The target was a bacterial DUF2283 domain-containing protein. Its binding site consisted mainly of β-strands, with additional residues from loops and a helix, and the binder was an antibody Fv. All structures and binding outcomes described here were computed rather than measured.

Target sequence: MHTTYFDEDDILVIRLSDKPIVREVSQNWNTHISYAEDGSTVEVVLLEARANGAYPLDVQHARAA

Starting design: VH: QVQLKESGPGLVAPSQSLSITCTVSGFSFKTQRLHWVRQPPGKGLEWLGVIWIGGSTSYNSALMSRLSINRDNSKSQVFLKLNSLQTDDTAIYYCARLDFRVFGASDYWGQGTLVTVSA VL: DIQMTQSPASLSASVGETVTITCRASENVDDDLAWYQHKQGKSPQLLVYNADNLAEGVPSRFSGSGSGTQFSLKINSLQPEDFGSYYCQHYERYPDTFGGGTKLEIK

A model of the two together, with the target as the first chain:
């Protein structure tokens, strides 16, 4: 998993695999998800990441009970 | 001002390789996808392939054994290479931007460069 | 691969008329469809994306409609500058194939 924030453009890119992309789905104008042939997620692209609440990152580890 | 400009060899012999460079300006290239499209004489538009932000690609299945697309973000360039040229690879070659704000559509296109494959 | 069937292949109309061009996908593409205008000697220009959203700077006499497998581009009150070729393209799943095109000629 590799996450890149492009501060000049306010774009956050979360890459979950190295598989080739075969299709993309746009949830809305600022959220775009790409998929591999097997249906797994490859890349998530968030536009206006600060306004969308995705950046800055706040990662918390929630442990199982 | 958004601009894309293709630069190619013009005339190429069969069995050789084609290399075309798309140079872009007026936008943040490193966060954009681009694709290549060609138009053979008297025919419609044919999708060739796409390159994503991190360099991931997808290609036209009929051409994928001969085709590669690469990008150089530091030079704002995308490259098309097509090997083992045939005369039916003659076409105008376009690069085009796929801005996420217009989803998978291409909002800006280059002027196109004619490549003729002739013995 | 998803095939796009575009009709008519050619069309003649007078200035001021309304025309409709259709595009059919061989499988469901949701609303992942664009329309382009391509005049000879020029680059393609985006008219419509996501089936019915007008691209920036495109006159309101252009409109798109449809979803799934059936799509239309409508041009109201044709102007002399509207002649040229029109292409649909889906982007549901790669390859993002184009329709065969429609040549619009002004009478």
């Amino acid at each position: 998993m590799h996450t890149t924030y492009f501060d000049e453009d306010d774009i956050l890119v979360i890459r979950l695999s190295d598989k080739p992309i075969v299709r993309e789905v746009s949830q809305n104008w600022n959220t775009h998800i790409s998929y591999a042939e097997d249906g797994s997620t490859v890349e998530v692209v968030l536009l206006e990441a600060r306004a969308n609440g995705a950046y800055p990152l706040d990662v918390q580890h929630a442990r199982a009970a | 001002q958004v601009q894309l400009k293709e630069s190619g060899p013009g005339l190429v012999a069969p069995s050789q390789s084609l290399s075309i460079t798309c140079t872009v300006s007026g936008f943040s290239f490193k966060t954009q996808r681009l694709h290549w499209v060609r138009q053979p004489p008297g025919k419609g538009l044919e999708w060739l392939g796409v390159i994503w932000i991190g360099g991931s690609t997808s290609y036209n299945s009929a051409l994928m054994s001969r085709l590669s697309i690469n990008r150089d973000n530091s030079k704002s360039q995308v490259f098309l290479k097509l090997n083992s040229l045939q005369t039916d690879d003659t076409a105008i070659y376009y690069c085009a931007r796929l801005d996420f704000r217009v989803f998978g559509a291409s909002d800006y296109w280059g002027q196109g460069t004619l490549v003729t494959v002739s013995a | 691969d998803i095939q796009m069937t575009q009709s008519p292949a050619s069309l003649s109309a007078s200035v001021g008329e309304t025309v409709t061009i259709t595009c059919r996908a061989s499988e469901n593409v949701d609303d992942d469809l664009a329309w382009y205008q391509h005049k000879q000697g020029k680059s393609p220009q985006l008219l419509v994306y996501n089936a019915d959203n007008l691209a920036e700077g495109v006159p309101s006499r252009f409109s798109g409609s449809g979803s799934g497998t059936q799509f239309s581009l409508k041009i109201n009150s044709l102007q002399p500058e509207d002649f040229g070729s029109y292409y649909c393209q889906h982007y549901e799943r790669y390859p993002d194939t184009f329709g065969g095109g429609t040549k619009l000629e002004i009478k």

Numbering is sequential along each chain. Binder residues are labelled HC (heavy chain) or LC (light chain), and unlabelled residues belong to the target.

In the starting model, CDR-H1 lay against Phe6, Asp9 and Ile11 and formed a salt bridge with Glu24. CDR-H2 reached from Phe6 to Ile21, CDR-H3 covered Trp29, His32, Val45 and Leu47, and CDR-L3 met the segment from Ile21 to Arg23.

## Design 1: LC Y94L

The predicted effect of LC Y94L on affinity was beneficial, and this design became the running best. In CDR-L3, leucine kept the tyrosine's packing and backbone hydrogen bond with Val22 but no longer reached Ile21. HC Trp52 also lost contact with Glu24, Ser34 and Glu43. These losses did not explain the gain.

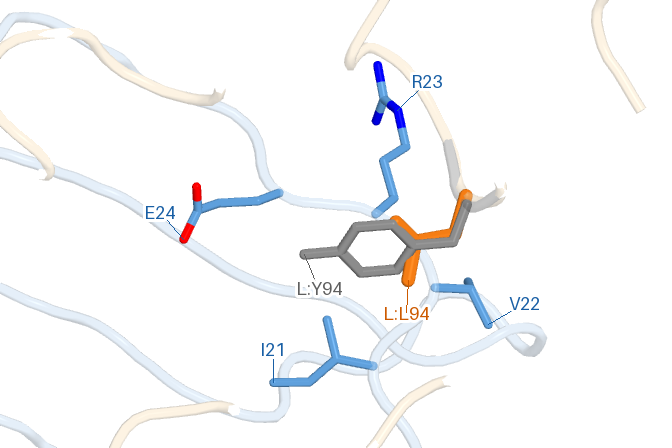
LC Y94L, with the old side chain in gray, the new one in orange, and target Ile21, Val22, Arg23 and Glu24 in blue. The close-ups each come from a single predicted structure, whose polar contacts are dashed; the description keeps to bonds found in a majority of the models.

## Design 2: HC F100R

Once HC F100R was made, the modelled interaction was undermined. The CDR-H3 phenylalanine had rested on His32, Val45 and Leu47, whereas arginine lay against Ser26 and Asn28. HC Thr31 also lost Ile11, and HC Phe103 lost Trp29. A charged side chain was probably ill suited to the largely nonpolar patch.

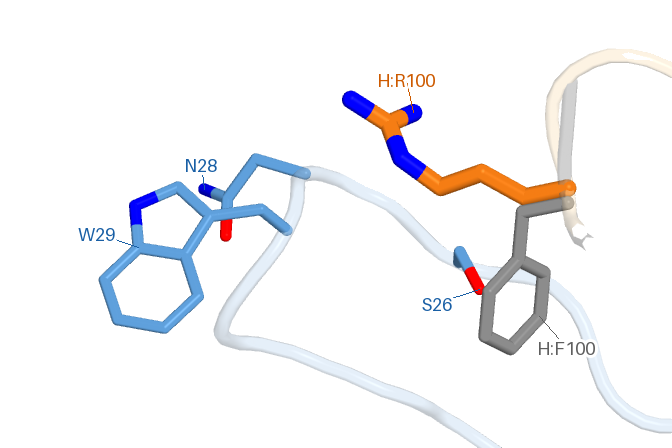
HC F100R near Ser26, Asn28 and Trp29, with the old binder superimposed on the new pose.

## Design 3: HC G54D+S58F+F100M

HC G54D+S58F+F100M was classified as affinity-reducing in the prediction. Previously, in CDR-H2, HC Gly54 had made no stable contact and HC Ser58 had hydrogen-bonded to the Ile21 backbone, which a phenylalanine side chain cannot do. HC Phe100 had covered His32, Val45 and Leu47. The new complex could not be modelled reliably, and no individual substitution could be blamed.

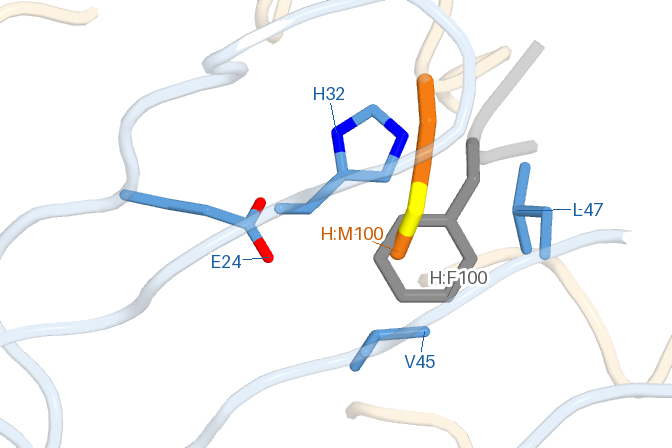
HC F100M with Glu24, His32, Val45 and Leu47.

## Design 4: HC W52D

Adding HC W52D was expected to make binding weaker. This CDR-H2 position exchanged packing against Ile21 for a salt bridge with Arg15. Nearby, HC Ile53 shifted from Phe6 to Val13 and Glu43, HC Ser56 gained a hydrogen bond to Arg15, and HC Ser58 lost its bond to Ile21. The new polar contacts apparently did not compensate for removing the large aromatic ring.

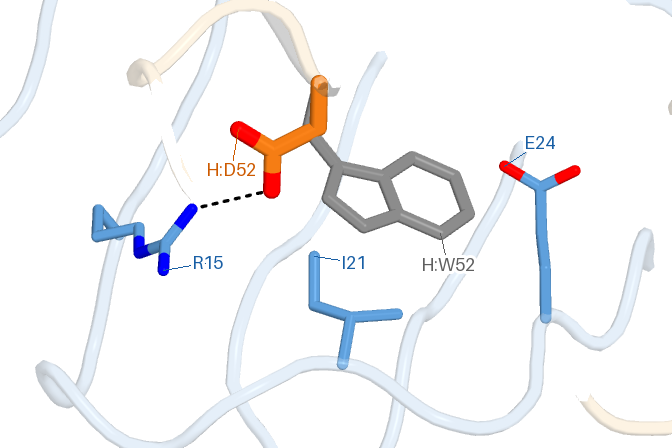
HC W52D with Arg15, Ile21 and Glu24.

## Design 5: HC F29V+I53L+G54L

The computed consequence of HC F29V+I53L+G54L for complex formation was a large gain, and all three substitutions were carried forward. Where glycine had made no lasting contact, HC Leu54 packed against Thr4, Phe6, Val13 and Arg15. HC Leu53 gave up the isoleucine's contact with Phe6 and only grazed Ile11, Val13 and Val45. HC position 29, in CDR-H1, had no consistent target contact before or after.

Elsewhere, HC Trp52 regained Glu24 and LC Arg93 regained Arg23, while HC Ser28 lost its hydrogen bond to Asp9. Burial of the strand surface by HC Leu54 was a plausible source of the gain, but no design isolated it.

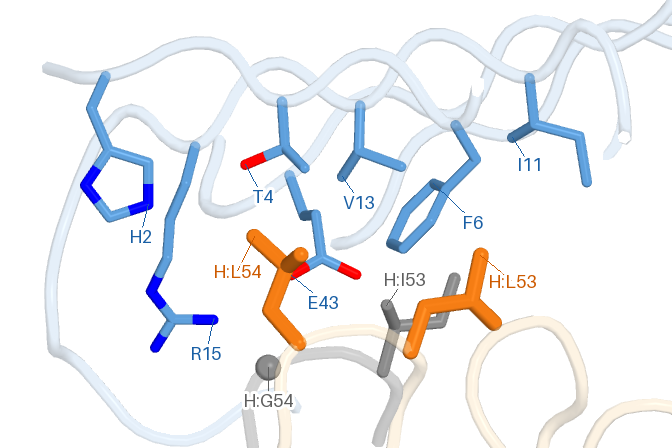
HC I53L+G54L with target residues including Thr4, Phe6, Ile11, Val13 and Arg15.

## Design 6: HC F100M

With HC F100M alone, predicted affinity was lowered relative to the running best. Methionine reached the same partners as phenylalanine, namely His32, Val45 and Leu47, although HC Trp52 lost Glu24. Hydrophobicity alone seemed insufficient, perhaps because a rigid, flat ring fitted this surface better than a flexible chain.

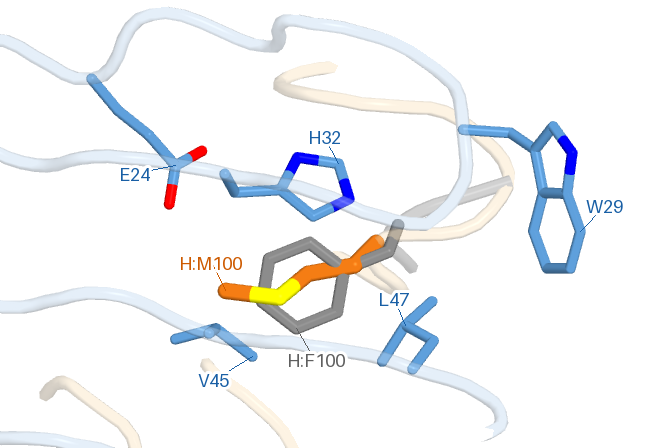
HC F100M with Glu24, Trp29, His32, Val45 and Leu47.

## Design 7: HC K30P

HC K30P had a beneficial effect on computed affinity and joined the running best. Both lysine and proline lay against Phe6. HC Leu53 gained packing with Val45, while HC Thr31 lost its hydrogen bond to Asp9 and LC Arg93 lost Arg23. Proline restricts backbone motion and may have steadied CDR-H1, though the contacts offered no clear explanation.

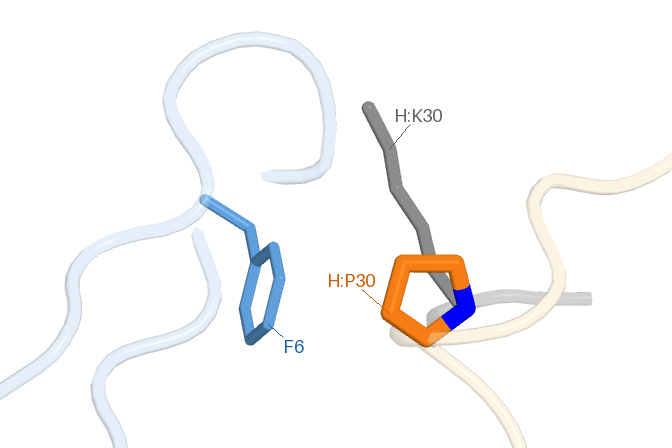
HC K30P beside Phe6.

## Design 8: HC T31Y

Once HC T31Y was introduced, the predicted interaction was weakened. Tyrosine kept the threonine's contacts with Phe6 and Asp9 and added Glu8. However, packing was lost between HC Pro30 and Phe6, HC Arg33 and Glu24, and HC Phe103 and Asn28. The bulkier CDR-H1 residue may have disturbed the wider fit.

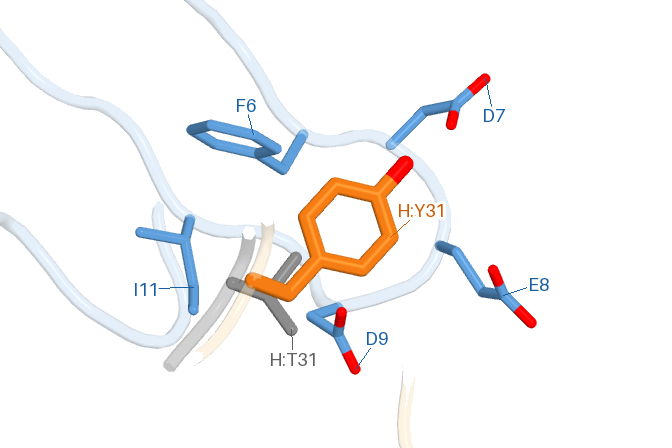
HC T31Y with Phe6, Asp7, Glu8, Asp9 and Ile11.

## Design 9: LC R93F

The prediction classed LC R93F as roughly affinity-neutral, and it was not retained. The CDR-L3 arginine had only brushed Val22, whereas phenylalanine packed against Arg23. This added contact apparently contributed little.

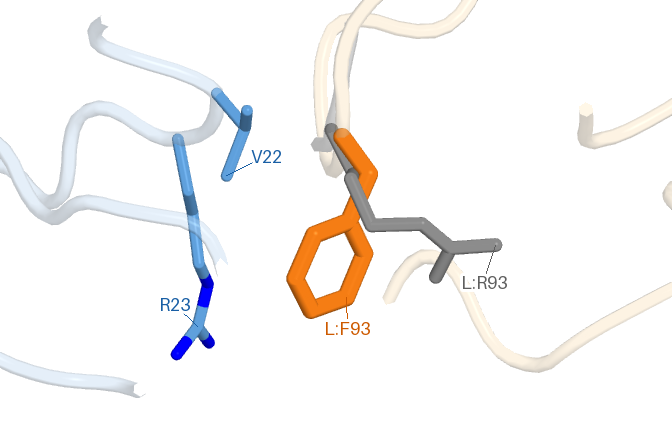
LC R93F beside Val22 and Arg23.

## Design 10: LC L94Y

Adding LC L94Y, a reversion, was predicted to make binding weaker. Tyrosine kept the Val22 interactions, touched Ile21 and hydrogen-bonded to Glu24, while HC Trp52 gained Ser34, Glu43 and Val45. Against this, HC Arg33 lost packing with Glu24, and HC Phe103 lost Asn28 and Trp29. The result agreed with Design 1 and suggested that tyrosine's local gains came at the expense of more valuable contacts.

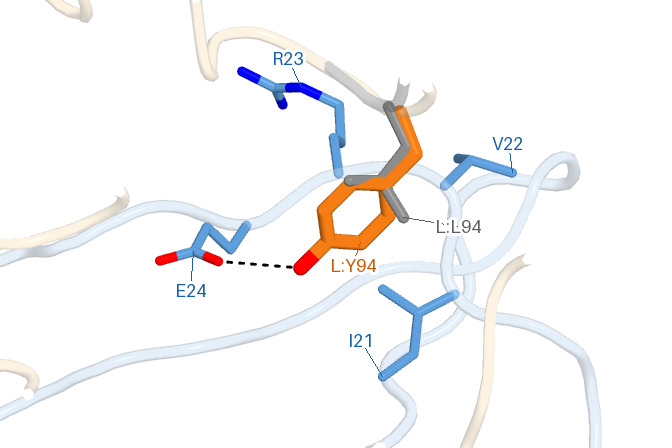
LC L94Y with Ile21, Val22, Arg23 and Glu24.

## Design 11: HC P30I+S56A+F103Y

For HC P30I+S56A+F103Y, the modelled consequence was a large loss in complex formation. HC Ile30 still touched Phe6, and HC Ala56 grazed Arg15, where serine had grazed Ile21 too. In CDR-H3, HC Tyr103 kept Ser26, Asn28 and Trp29 and added a hydrogen bond to the Trp29 backbone. HC Thr31 recovered its bond to Asp9. These contacts did not account for the loss, which could not be assigned to any one substitution.

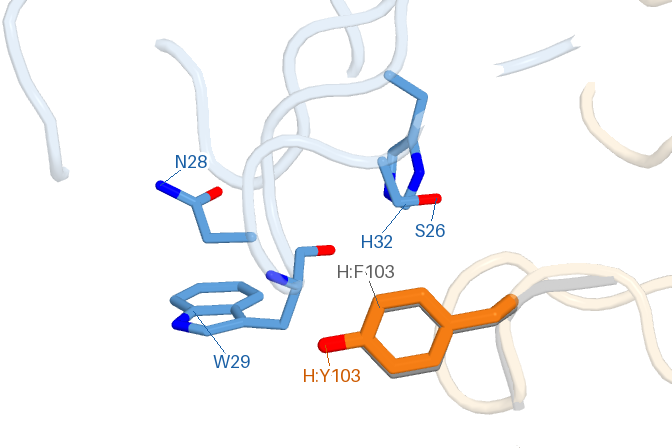
HC F103Y with Ser26, Asn28, Trp29 and His32.

## Design 12: HC F100L

Relative to the running best, HC F100L lowered the expected affinity. Leucine kept His32 and Leu47 but not Val45, which HC Leu53 also lost. HC Arg33 and HC Trp52 no longer packed against Glu24. As with methionine, an aliphatic side chain appeared unable to replace the aromatic ring.

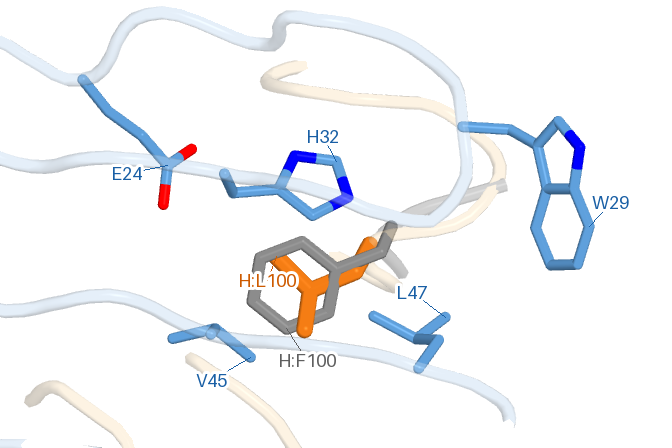
HC F100L with Glu24, Trp29, His32, Val45 and Leu47.

## Design 13: HC W52R

The effect of HC W52R on predicted affinity was detrimental. Arginine retained the contacts with Ile21 and Glu24 and added a salt bridge to the latter. Packing was lost between HC Arg33 and Glu24, HC Leu53 and Val45, and HC Phe103 and Trp29. The new arginine may have competed with HC Arg33, and as in Design 4, an ion pair seemed a poor exchange for tryptophan's broad surface.

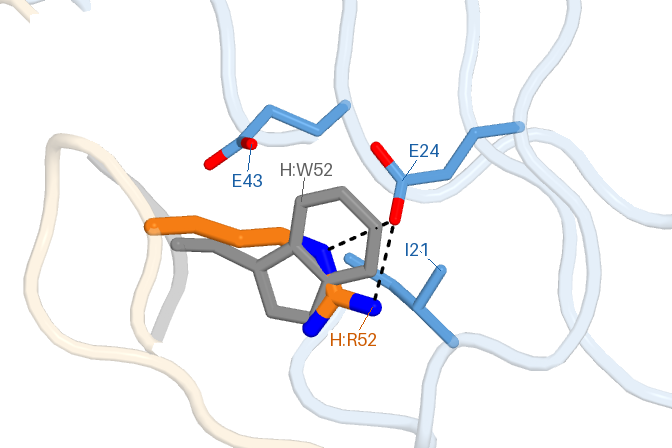
HC W52R with Ile21, Glu24 and Glu43.

## Design 14: LC E92Y

Once LC E92Y was made, the computed interaction stayed about as strong as in the running best, which remained unchanged. The CDR-L3 glutamate's salt bridge with Arg23 gave way to a hydrogen bond and packing with the same residue. The two arrangements appeared comparable in value.

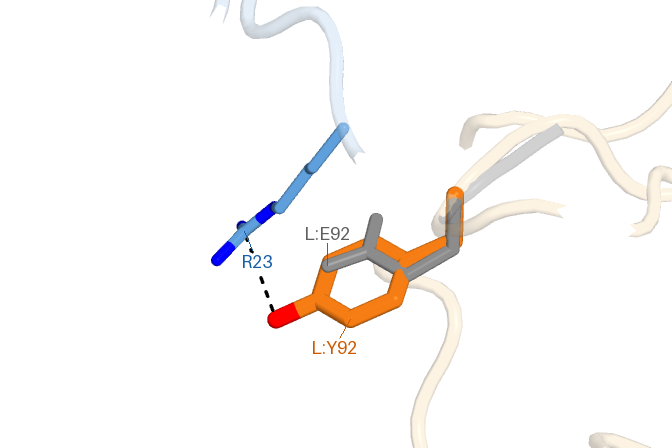
LC E92Y beside Arg23.

## Design 15: HC R33Y

HC R33Y was predicted to be strongly affinity-reducing. In CDR-H1, tyrosine still lay against Glu24 but could not reproduce arginine's salt bridge, and HC Phe103 lost Asn28. The size of the drop suggested that charge pairing mattered more than packing at this position.

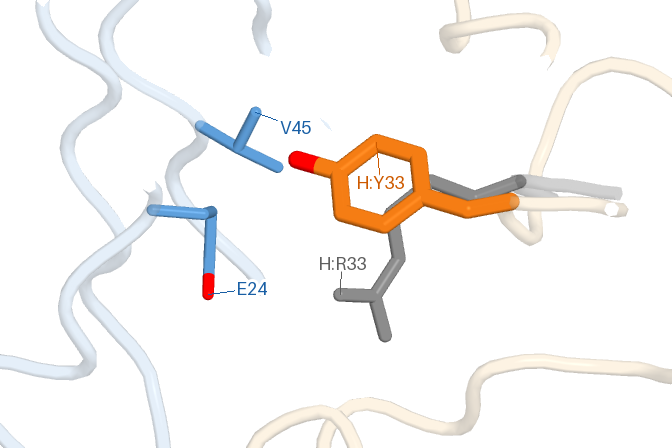
HC R33Y with Glu24 and Val45.

## Overall best design

Design 7 was the best overall, combining HC F29V+K30P+I53L+G54L with LC Y94L. Its predicted binding was far better than that of the starting design, and its interface was modelled with confidence.

Final design: VH: QVQLKESGPGLVAPSQSLSITCTVSGFSVPTQRLHWVRQPPGKGLEWLGVIWLLGSTSYNSALMSRLSINRDNSKSQVFLKLNSLQTDDTAIYYCARLDFRVFGASDYWGQGTLVTVSA VL: DIQMTQSPASLSASVGETVTITCRASENVDDDLAWYQHKQGKSPQLLVYNADNLAEGVPSRFSGSGSGTQFSLKINSLQPEDFGSYYCQHYERLPDTFGGGTKLEIK

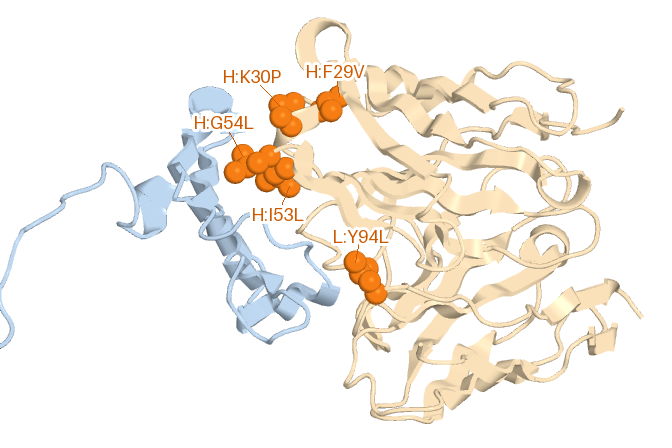
The final complex, with the target in pale blue, the binder in pale orange and side chains that differ from the start as orange spheres.

## What the predictions favored

The predictions favored nonpolar packing across the target's strands, together with a positive charge at HC position 33 to pair with Glu24. Aromatic residues were preferred on either side: HC Trp52 against Ile21 and Glu24, and HC Phe100 against His32, Val45 and Leu47. HC Phe103 covered Ser26, Asn28 and Trp29, although it was never varied alone. Around Phe6, the predictions favored HC Pro30 and, as a group, HC Val29, Leu53 and Leu54. Leucine was preferred at LC position 94 beside Val22, whereas LC positions 92 and 93 each tolerated an aromatic residue near Arg23 without clear benefit.

The predictions disfavored charged residues at HC position 52, arginine, methionine or leucine at HC position 100, and tyrosine at HC positions 31 and 33 or LC position 94. They also weighed against adding a hydrogen bond or salt bridge at the cost of established packing.